# Shaping a minibinder for a SnoaL-like protein

The target is a SnoaL-like domain-containing protein from Gemmatimonadota.

Target sequence: MKTSWMLAILAAAAIAITCSQAAQKSATTTADDMTAVARMVSSIDTYAADADIEGFLTYVADDAVMLPPGEPAVVGKNAIREWYTVFYENFNNDMTHESLEVDAFGDIIIARGNATGAVTPKAGGAPIPFNNKYLFVIKRQADGSLQVWRAAFNENAR

Starting binder: MEEEIREVMEMLREAGREGDLEGLADVAELIFRLEKKADDFSDEERELLDELTEMFEKYIRRYFK

The predicted pose of the binder on its target:
């Protein structure tokens, strides 16, 4: 008789611990997370305006994947570097990210927002305005720094 | 001049299909040169150049995040 009550108590305690841990994971987005993501995208904007590819890449995970509209995926930091090298050789890019939602799940942060600005061909001509939405999956590192792990974006105007 | 505009449109379609950023930059230069001449264009030539420019802008917009 006493043994069956002990097993029921241990089982209930295990269930309660598991439920408590799951609930804590689902409710972890802080004002600090919002601020950190906003600072990250603002820094990316500054590096983009300066065509500083290596500065920009400090926010890119080694195994990151970029999902541009109408193009195959760009897989890995080295491929992303090569892609942006050709881009900045031929174009200037002036953009601003607007962070709209940030949801943290432990070391994974899901962020969405808008990216607006203009691209100017170096050969000449008028700036080409753009207005995109984005979705980032961000990895928080052990030192607290953030790196984009997945990036998808496409045009708002349709 | 219509023939030249249409040739640049074909270059743009090929560069866009292949994701060829250097080809897109070459098209940007060609559009810029055509725009310098646009005051002398007929209404039809101007409409074709506007179409080419709109197509070019669509391809370029793919590359931002």

Every structure and outcome here is computed, and none has been checked by experiment.

## The binder's C-terminal end

Step 1 makes two edits to the starting binder, R61→K in helix 3 and F64→W in the tail beyond it, and computed binding stays about level. One edit keeps a positive charge and the other enlarges an aromatic ring. Neither design settles into a reliable placement on the target, so there are no contacts to interpret. The starting binder remains the template, the best design so far, on which each step builds.

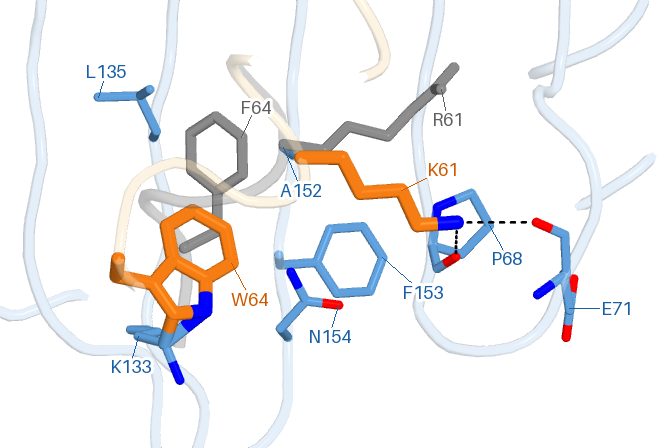
F64→W and R61→K near target E71, K133 and F153, with the old binder overlaid on the new pose, old side chains in gray, new ones in orange and target residues in blue. Dashes in these pictures mark polar contacts in a single prediction; the text follows the consensus of the predictions, so the two can differ.

Step 2 pairs R62→M with F64→Y, and the modelled interaction is about as strong as before. Helix 3 loses a charge and the tail's ring gains a hydroxyl, but the placement is still uncertain. The template stays.

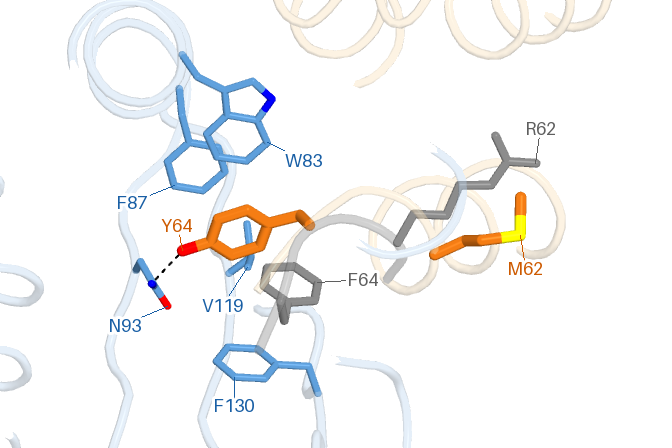
F64→Y and R62→M near target W83, F87 and F130, with the old binder overlaid on the new pose.

In step 3, L21→Y in helix 2 and F64→S are predicted to impair binding. Trading a large hydrophobic side chain for serine could be costly, as could the bulkier tyrosine, but without a dependable pose the cause is unknown. Both are dropped.

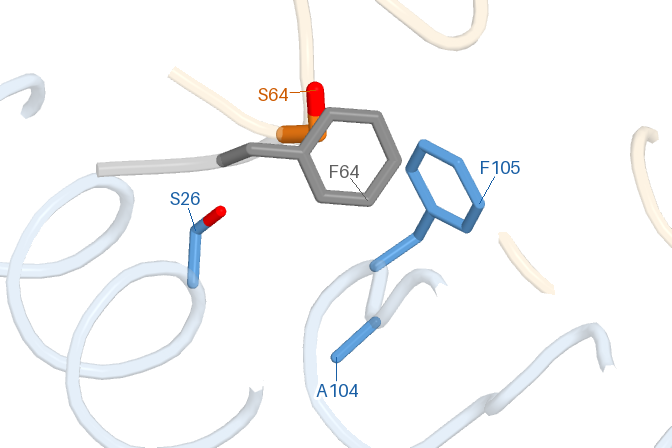
F64→S near target S26, A104 and F105, with the old binder overlaid on the new pose.

## Helix 2 and the loop before it

Step 4 combines G19→N in the loop with F32→Y in helix 2, and the calculation shows no real preference. Both edits add polar groups, yet the binder still has no well-defined site. Neither is kept.

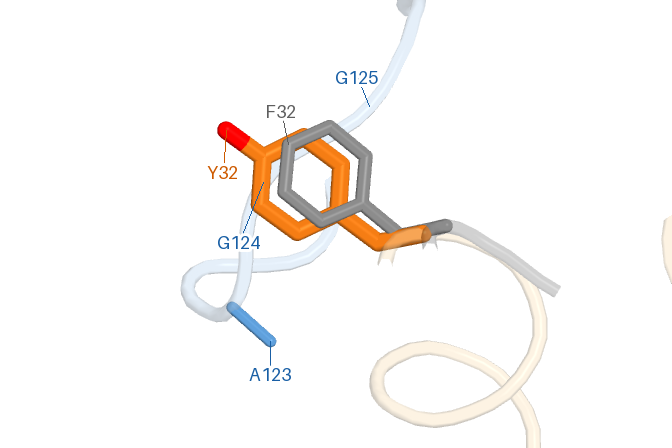
F32→Y beside target A123, G124 and G125.

With L24→F and E29→D in step 5, computed binding goes down. Phenylalanine is bulkier than leucine, and aspartate generally suits a helix less well than glutamate. Either could matter, though no trustworthy contacts are available to say which, and the template is unchanged.

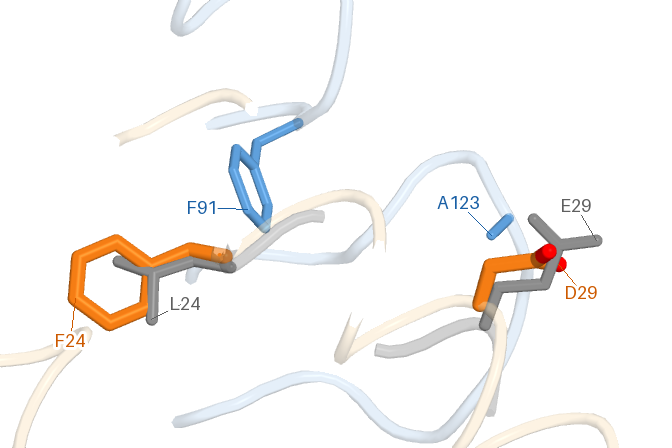
E29→D and L24→F near target F91 and A123.

Step 6 tries G19→H alone and leaves predicted binding much as it was. Neither replacement for this loop glycine has produced a reliable pose, and G19 stays.

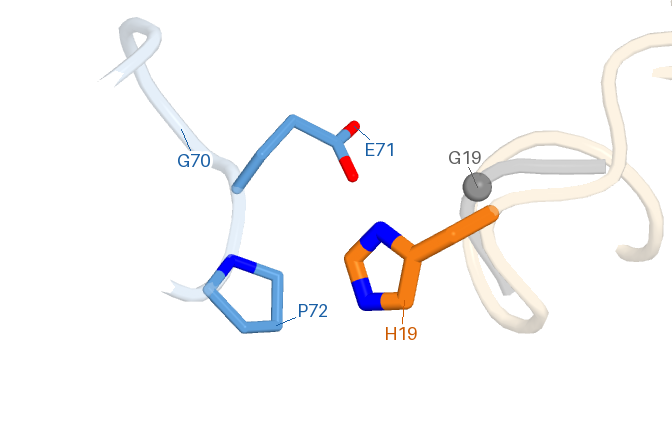
G19→H near target G70, E71 and P72.

## The tail and the two helices beside it

Step 7, I60→F with F64→L, is disfavored by the calculation. The pair in effect moves an aromatic ring from the tail into helix 3. The placement remains too uncertain to explain the loss, and the edits are discarded.

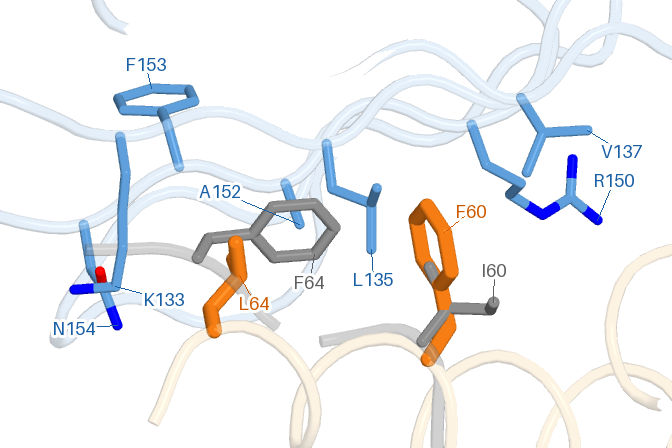
F64→L and I60→F near target L135, V137 and F153, with the old binder overlaid on the new pose.

Step 8 brings A25→G in helix 2 together with F64→M, and the modelled interaction gets stronger. For the first time the binder has a well-defined position. Its M64 lies against target F87, V119 and F130, and the backbone of that residue hydrogen-bonds to target N132. Binder G25 only grazes target N90 and F91.

A flexible, unbranched methionine may fit this hydrophobic patch in a way that the rings, leucine and serine do not, while glycine may let helix 2 approach more closely. The edits arrive together, so neither can take the credit alone. Both enter the template.

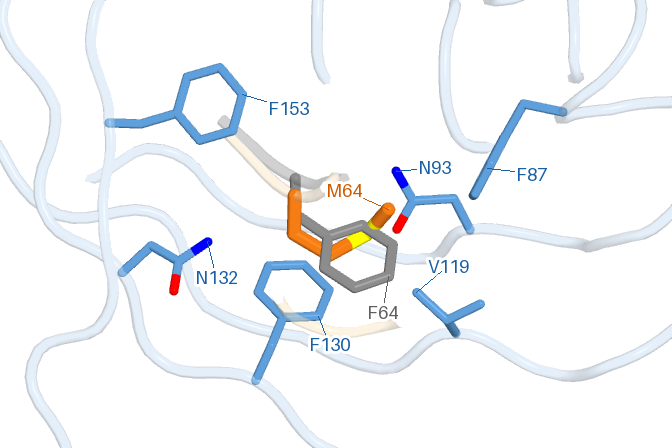
F64→M among target F87, N93, V119, F130, N132 and F153.

## The target's 123–125 loop

Step 9 is the single edit F32→T, which makes the binder less likely to bind, by the model. In the template, F32 rests on target A123, G124 and G125, and with threonine the whole pose becomes uncertain. A loop with so little side chain exposes its backbone, which a flat ring can cover well. Threonine is probably too small for that job, and it is also a poorer helix former. F32 stays.

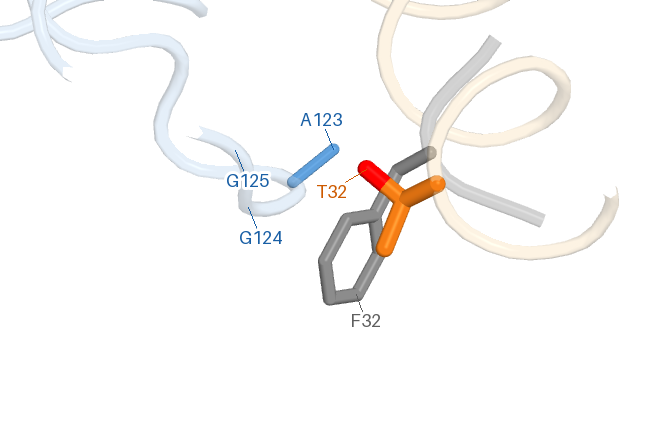
F32→T beside target A123, G124 and G125.

## Around target W83 and F91

In step 10, Y63→I at the end of helix 3 is predicted to improve binding. The tyrosine touches target W83 and E71 and hydrogen-bonds to the latter, whereas isoleucine keeps only the W83 contact.

The effects spread well beyond the edit. Binder L24 and F56 both come to rest on target F91. Binder R62 loses its salt bridge to target E71, and binder R61 shifts its packing from target I128 to P129 while giving up a hydrogen bond to the P129 backbone. The smaller side chain seems to let the binder reseat, with the new hydrophobic contacts outweighing the lost polar ones. I63 joins the template.

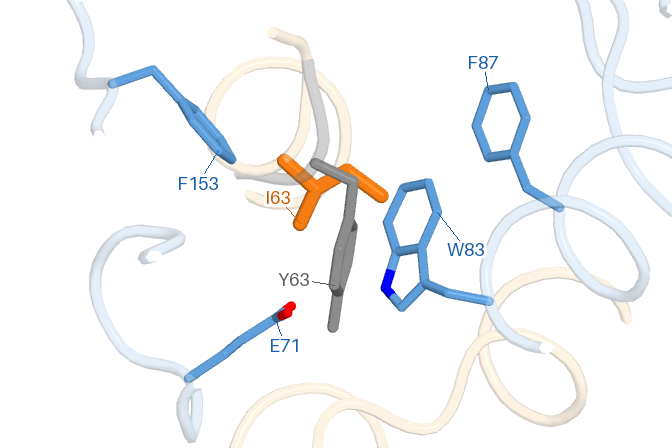
Y63→I near target E71, W83, F87 and F153.

Step 11 combines L24→F and G25→R, and computed binding falls sharply. The template has L24 against target F91 and G25 just brushing N90 and F91, but the variant has no reliable placement at all. Crowding is a plausible cause, since both side chains grow where helix 2 runs close to the target. L24→F has now appeared in two disfavored pairs, though never alone. Both edits are dropped.

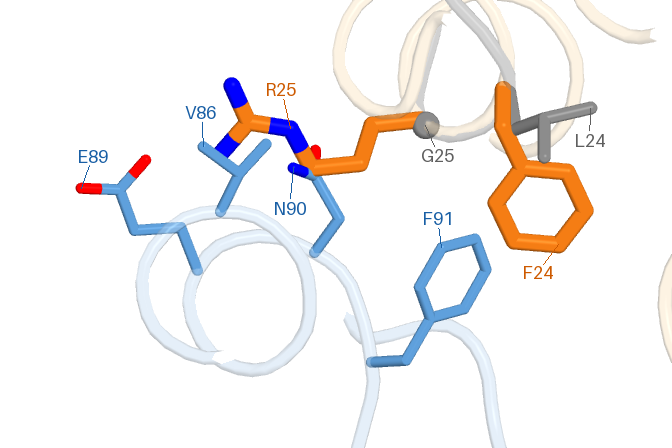
G25→R and L24→F near target V86, E89, N90 and F91, with the variant overlaid on the earlier design's pose.

## Target P69, E155 and F153

Step 12, R62→H, makes little difference to the modelled interaction. Arginine lies against target P69 and hydrogen-bonds to its backbone. Histidine keeps the packing without that bond, while binder Y59 gains a hydrogen bond to target E71. The exchange may roughly balance, and the template keeps R62.

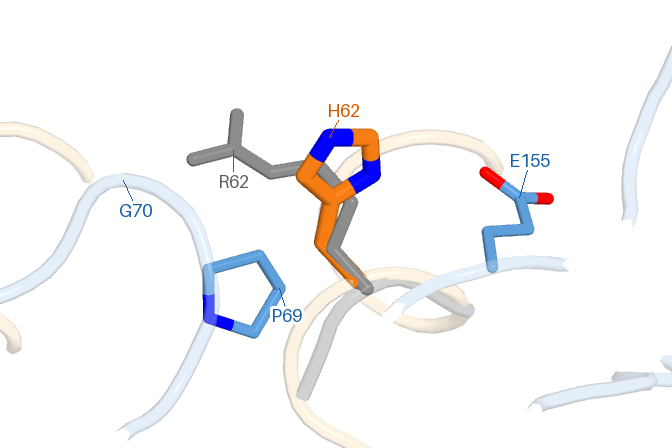
R62→H near target P69, G70 and E155.

With R62→V in step 13, the modelled interaction gets weaker. Valine also touches target P69 without the hydrogen bond, but this time nothing is gained in return, and binder F56 comes away from target F91. Histidine's result suggests that the bond itself is dispensable, so the trouble may be a short, β-branched residue disturbing how helix 3 sits. Valine is not kept.

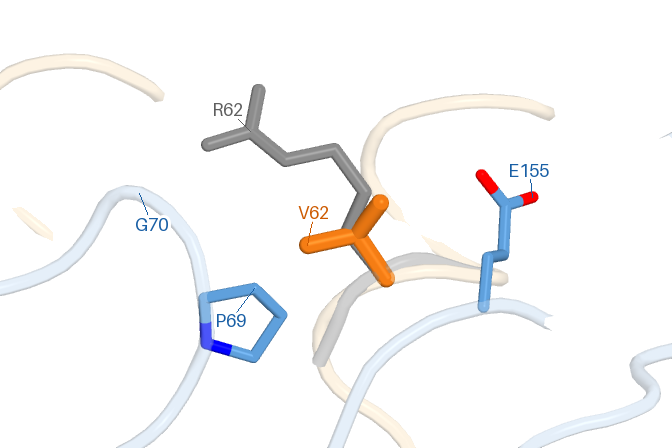
R62→V near target P69, G70 and E155.

Step 14 makes R62→Q and K65→A, and computed binding goes up by a wide margin. Position 62 leaves target P69 and lies against E155 instead. At the binder's last position, lysine touches target M66, W83, Y84 and F153, with a backbone hydrogen bond to H97, while alanine retains only F153. Binder M64 gains a contact with target W83, and binder R61 releases P129.

The lysine's many contacts may be deceptive, because holding a charge among hydrophobic side chains costs it its water. Removing it could relieve that penalty and give M64 room to settle. This step cannot separate that effect from the glutamine's, and both edits go into the template.

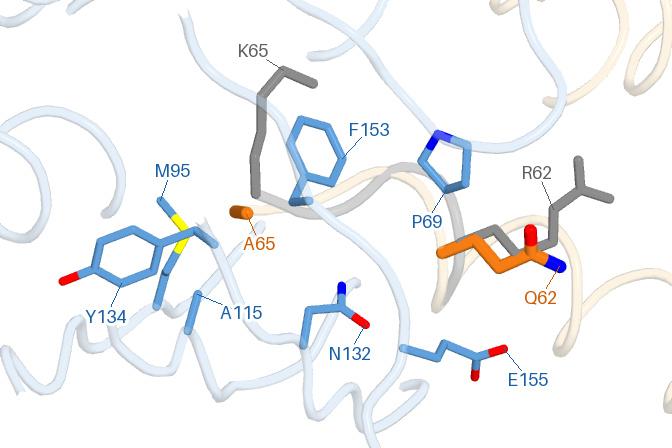
K65→A and R62→Q near target P69, Y134, F153 and E155.

## The faces of helices 1, 2 and 3

Step 15, E18→Q in helix 1 with L21→I in helix 2, leaves the design about equally likely to bind, by the model. Position 18 only skims target P72, charged or not. Isoleucine meets target W83, V86 and F87 just as leucine does, so either shape seems acceptable there. Binder F32 slips off target G125 with no evident cost, and the template stays as it is.

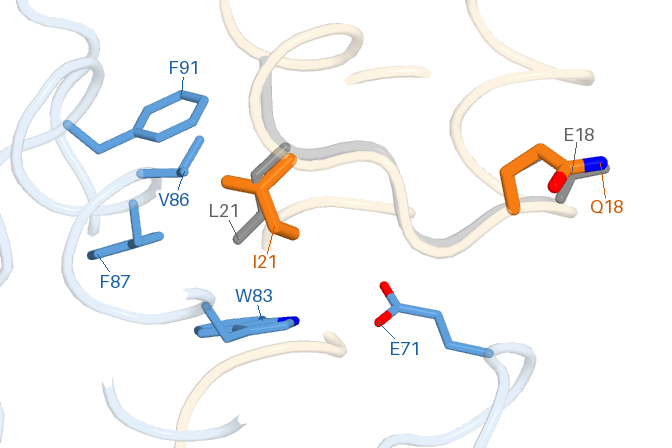
L21→I and E18→Q near target E71, W83, V86, F87 and F91.

Step 16 pairs F32→A with Q62→R and is disfavored by the calculation. Alanine reaches target A123 but leaves G124 and G125 uncovered, while arginine keeps the E155 contact and touches P69 again. Elsewhere in helix 2, L24 loses target F91 and A28 loses target P121. That loosening fits the earlier sign that position 32 needs its ring, although the arginine may also contribute. Neither edit is kept.

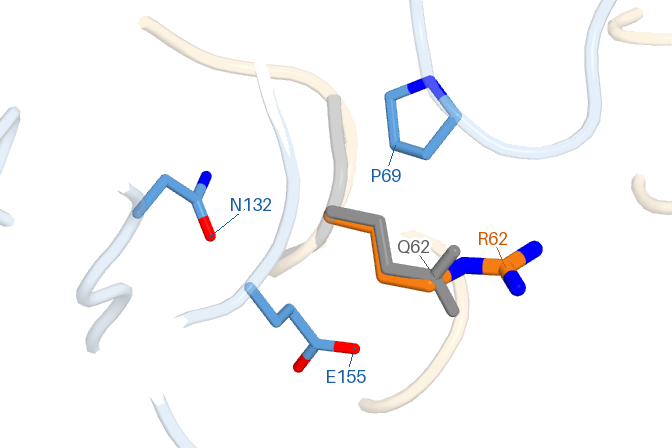
Q62→R near target P69, N132 and E155.

## The whole interface

The best design is the template from step 14, carrying A25→G, R62→Q, Y63→I, F64→M and K65→A. It has a well-defined pose, and its predicted binding is far stronger than that of the starting binder.

Final binder: MEEEIREVMEMLREAGREGDLEGLGDVAELIFRLEKKADDFSDEERELLDELTEMFEKYIRQIMA

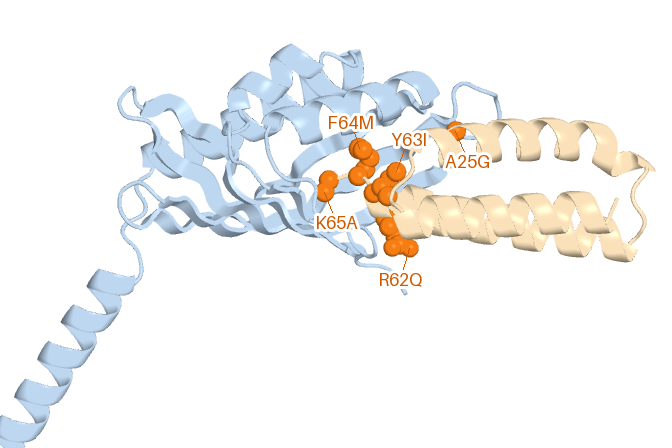
The final complex, with the target in pale blue, the binder in pale orange and the side chains that differ from the start as orange spheres.

The predictions favor a mostly hydrophobic binder face over target W83, F87, F91, V119, I128 and F130. Methionine at binder position 64 is central to it, touching W83, F87, N93, V119 and F130. Beside it, isoleucine at 63 is preferred to tyrosine against W83 and F87. Binder F56 and I60 cover F91 and I128, L24 also meets F91, and position 21 accepts leucine or isoleucine. Farther along helix 2, A28 sits on target P121, and a flat ring at 32 is favored over the 123–125 loop.

Polar anchoring in the final model comes from the backbones of binder R61 and M64, which hydrogen-bond to target N132, and from a salt bridge between R61 and target E155. Glutamine at 62 and alanine at 65 are favored as a pair, next to E155 and F153.

The calculations argue against adding bulk at 24 and 25 together, shrinking position 32 and putting valine at 62. They also suggest keeping a long charged side chain at 65 out of the target's aromatic cluster. Here, giving up a hydrogen bond or salt bridge can be favorable when the hydrophobic surfaces fit more closely in return.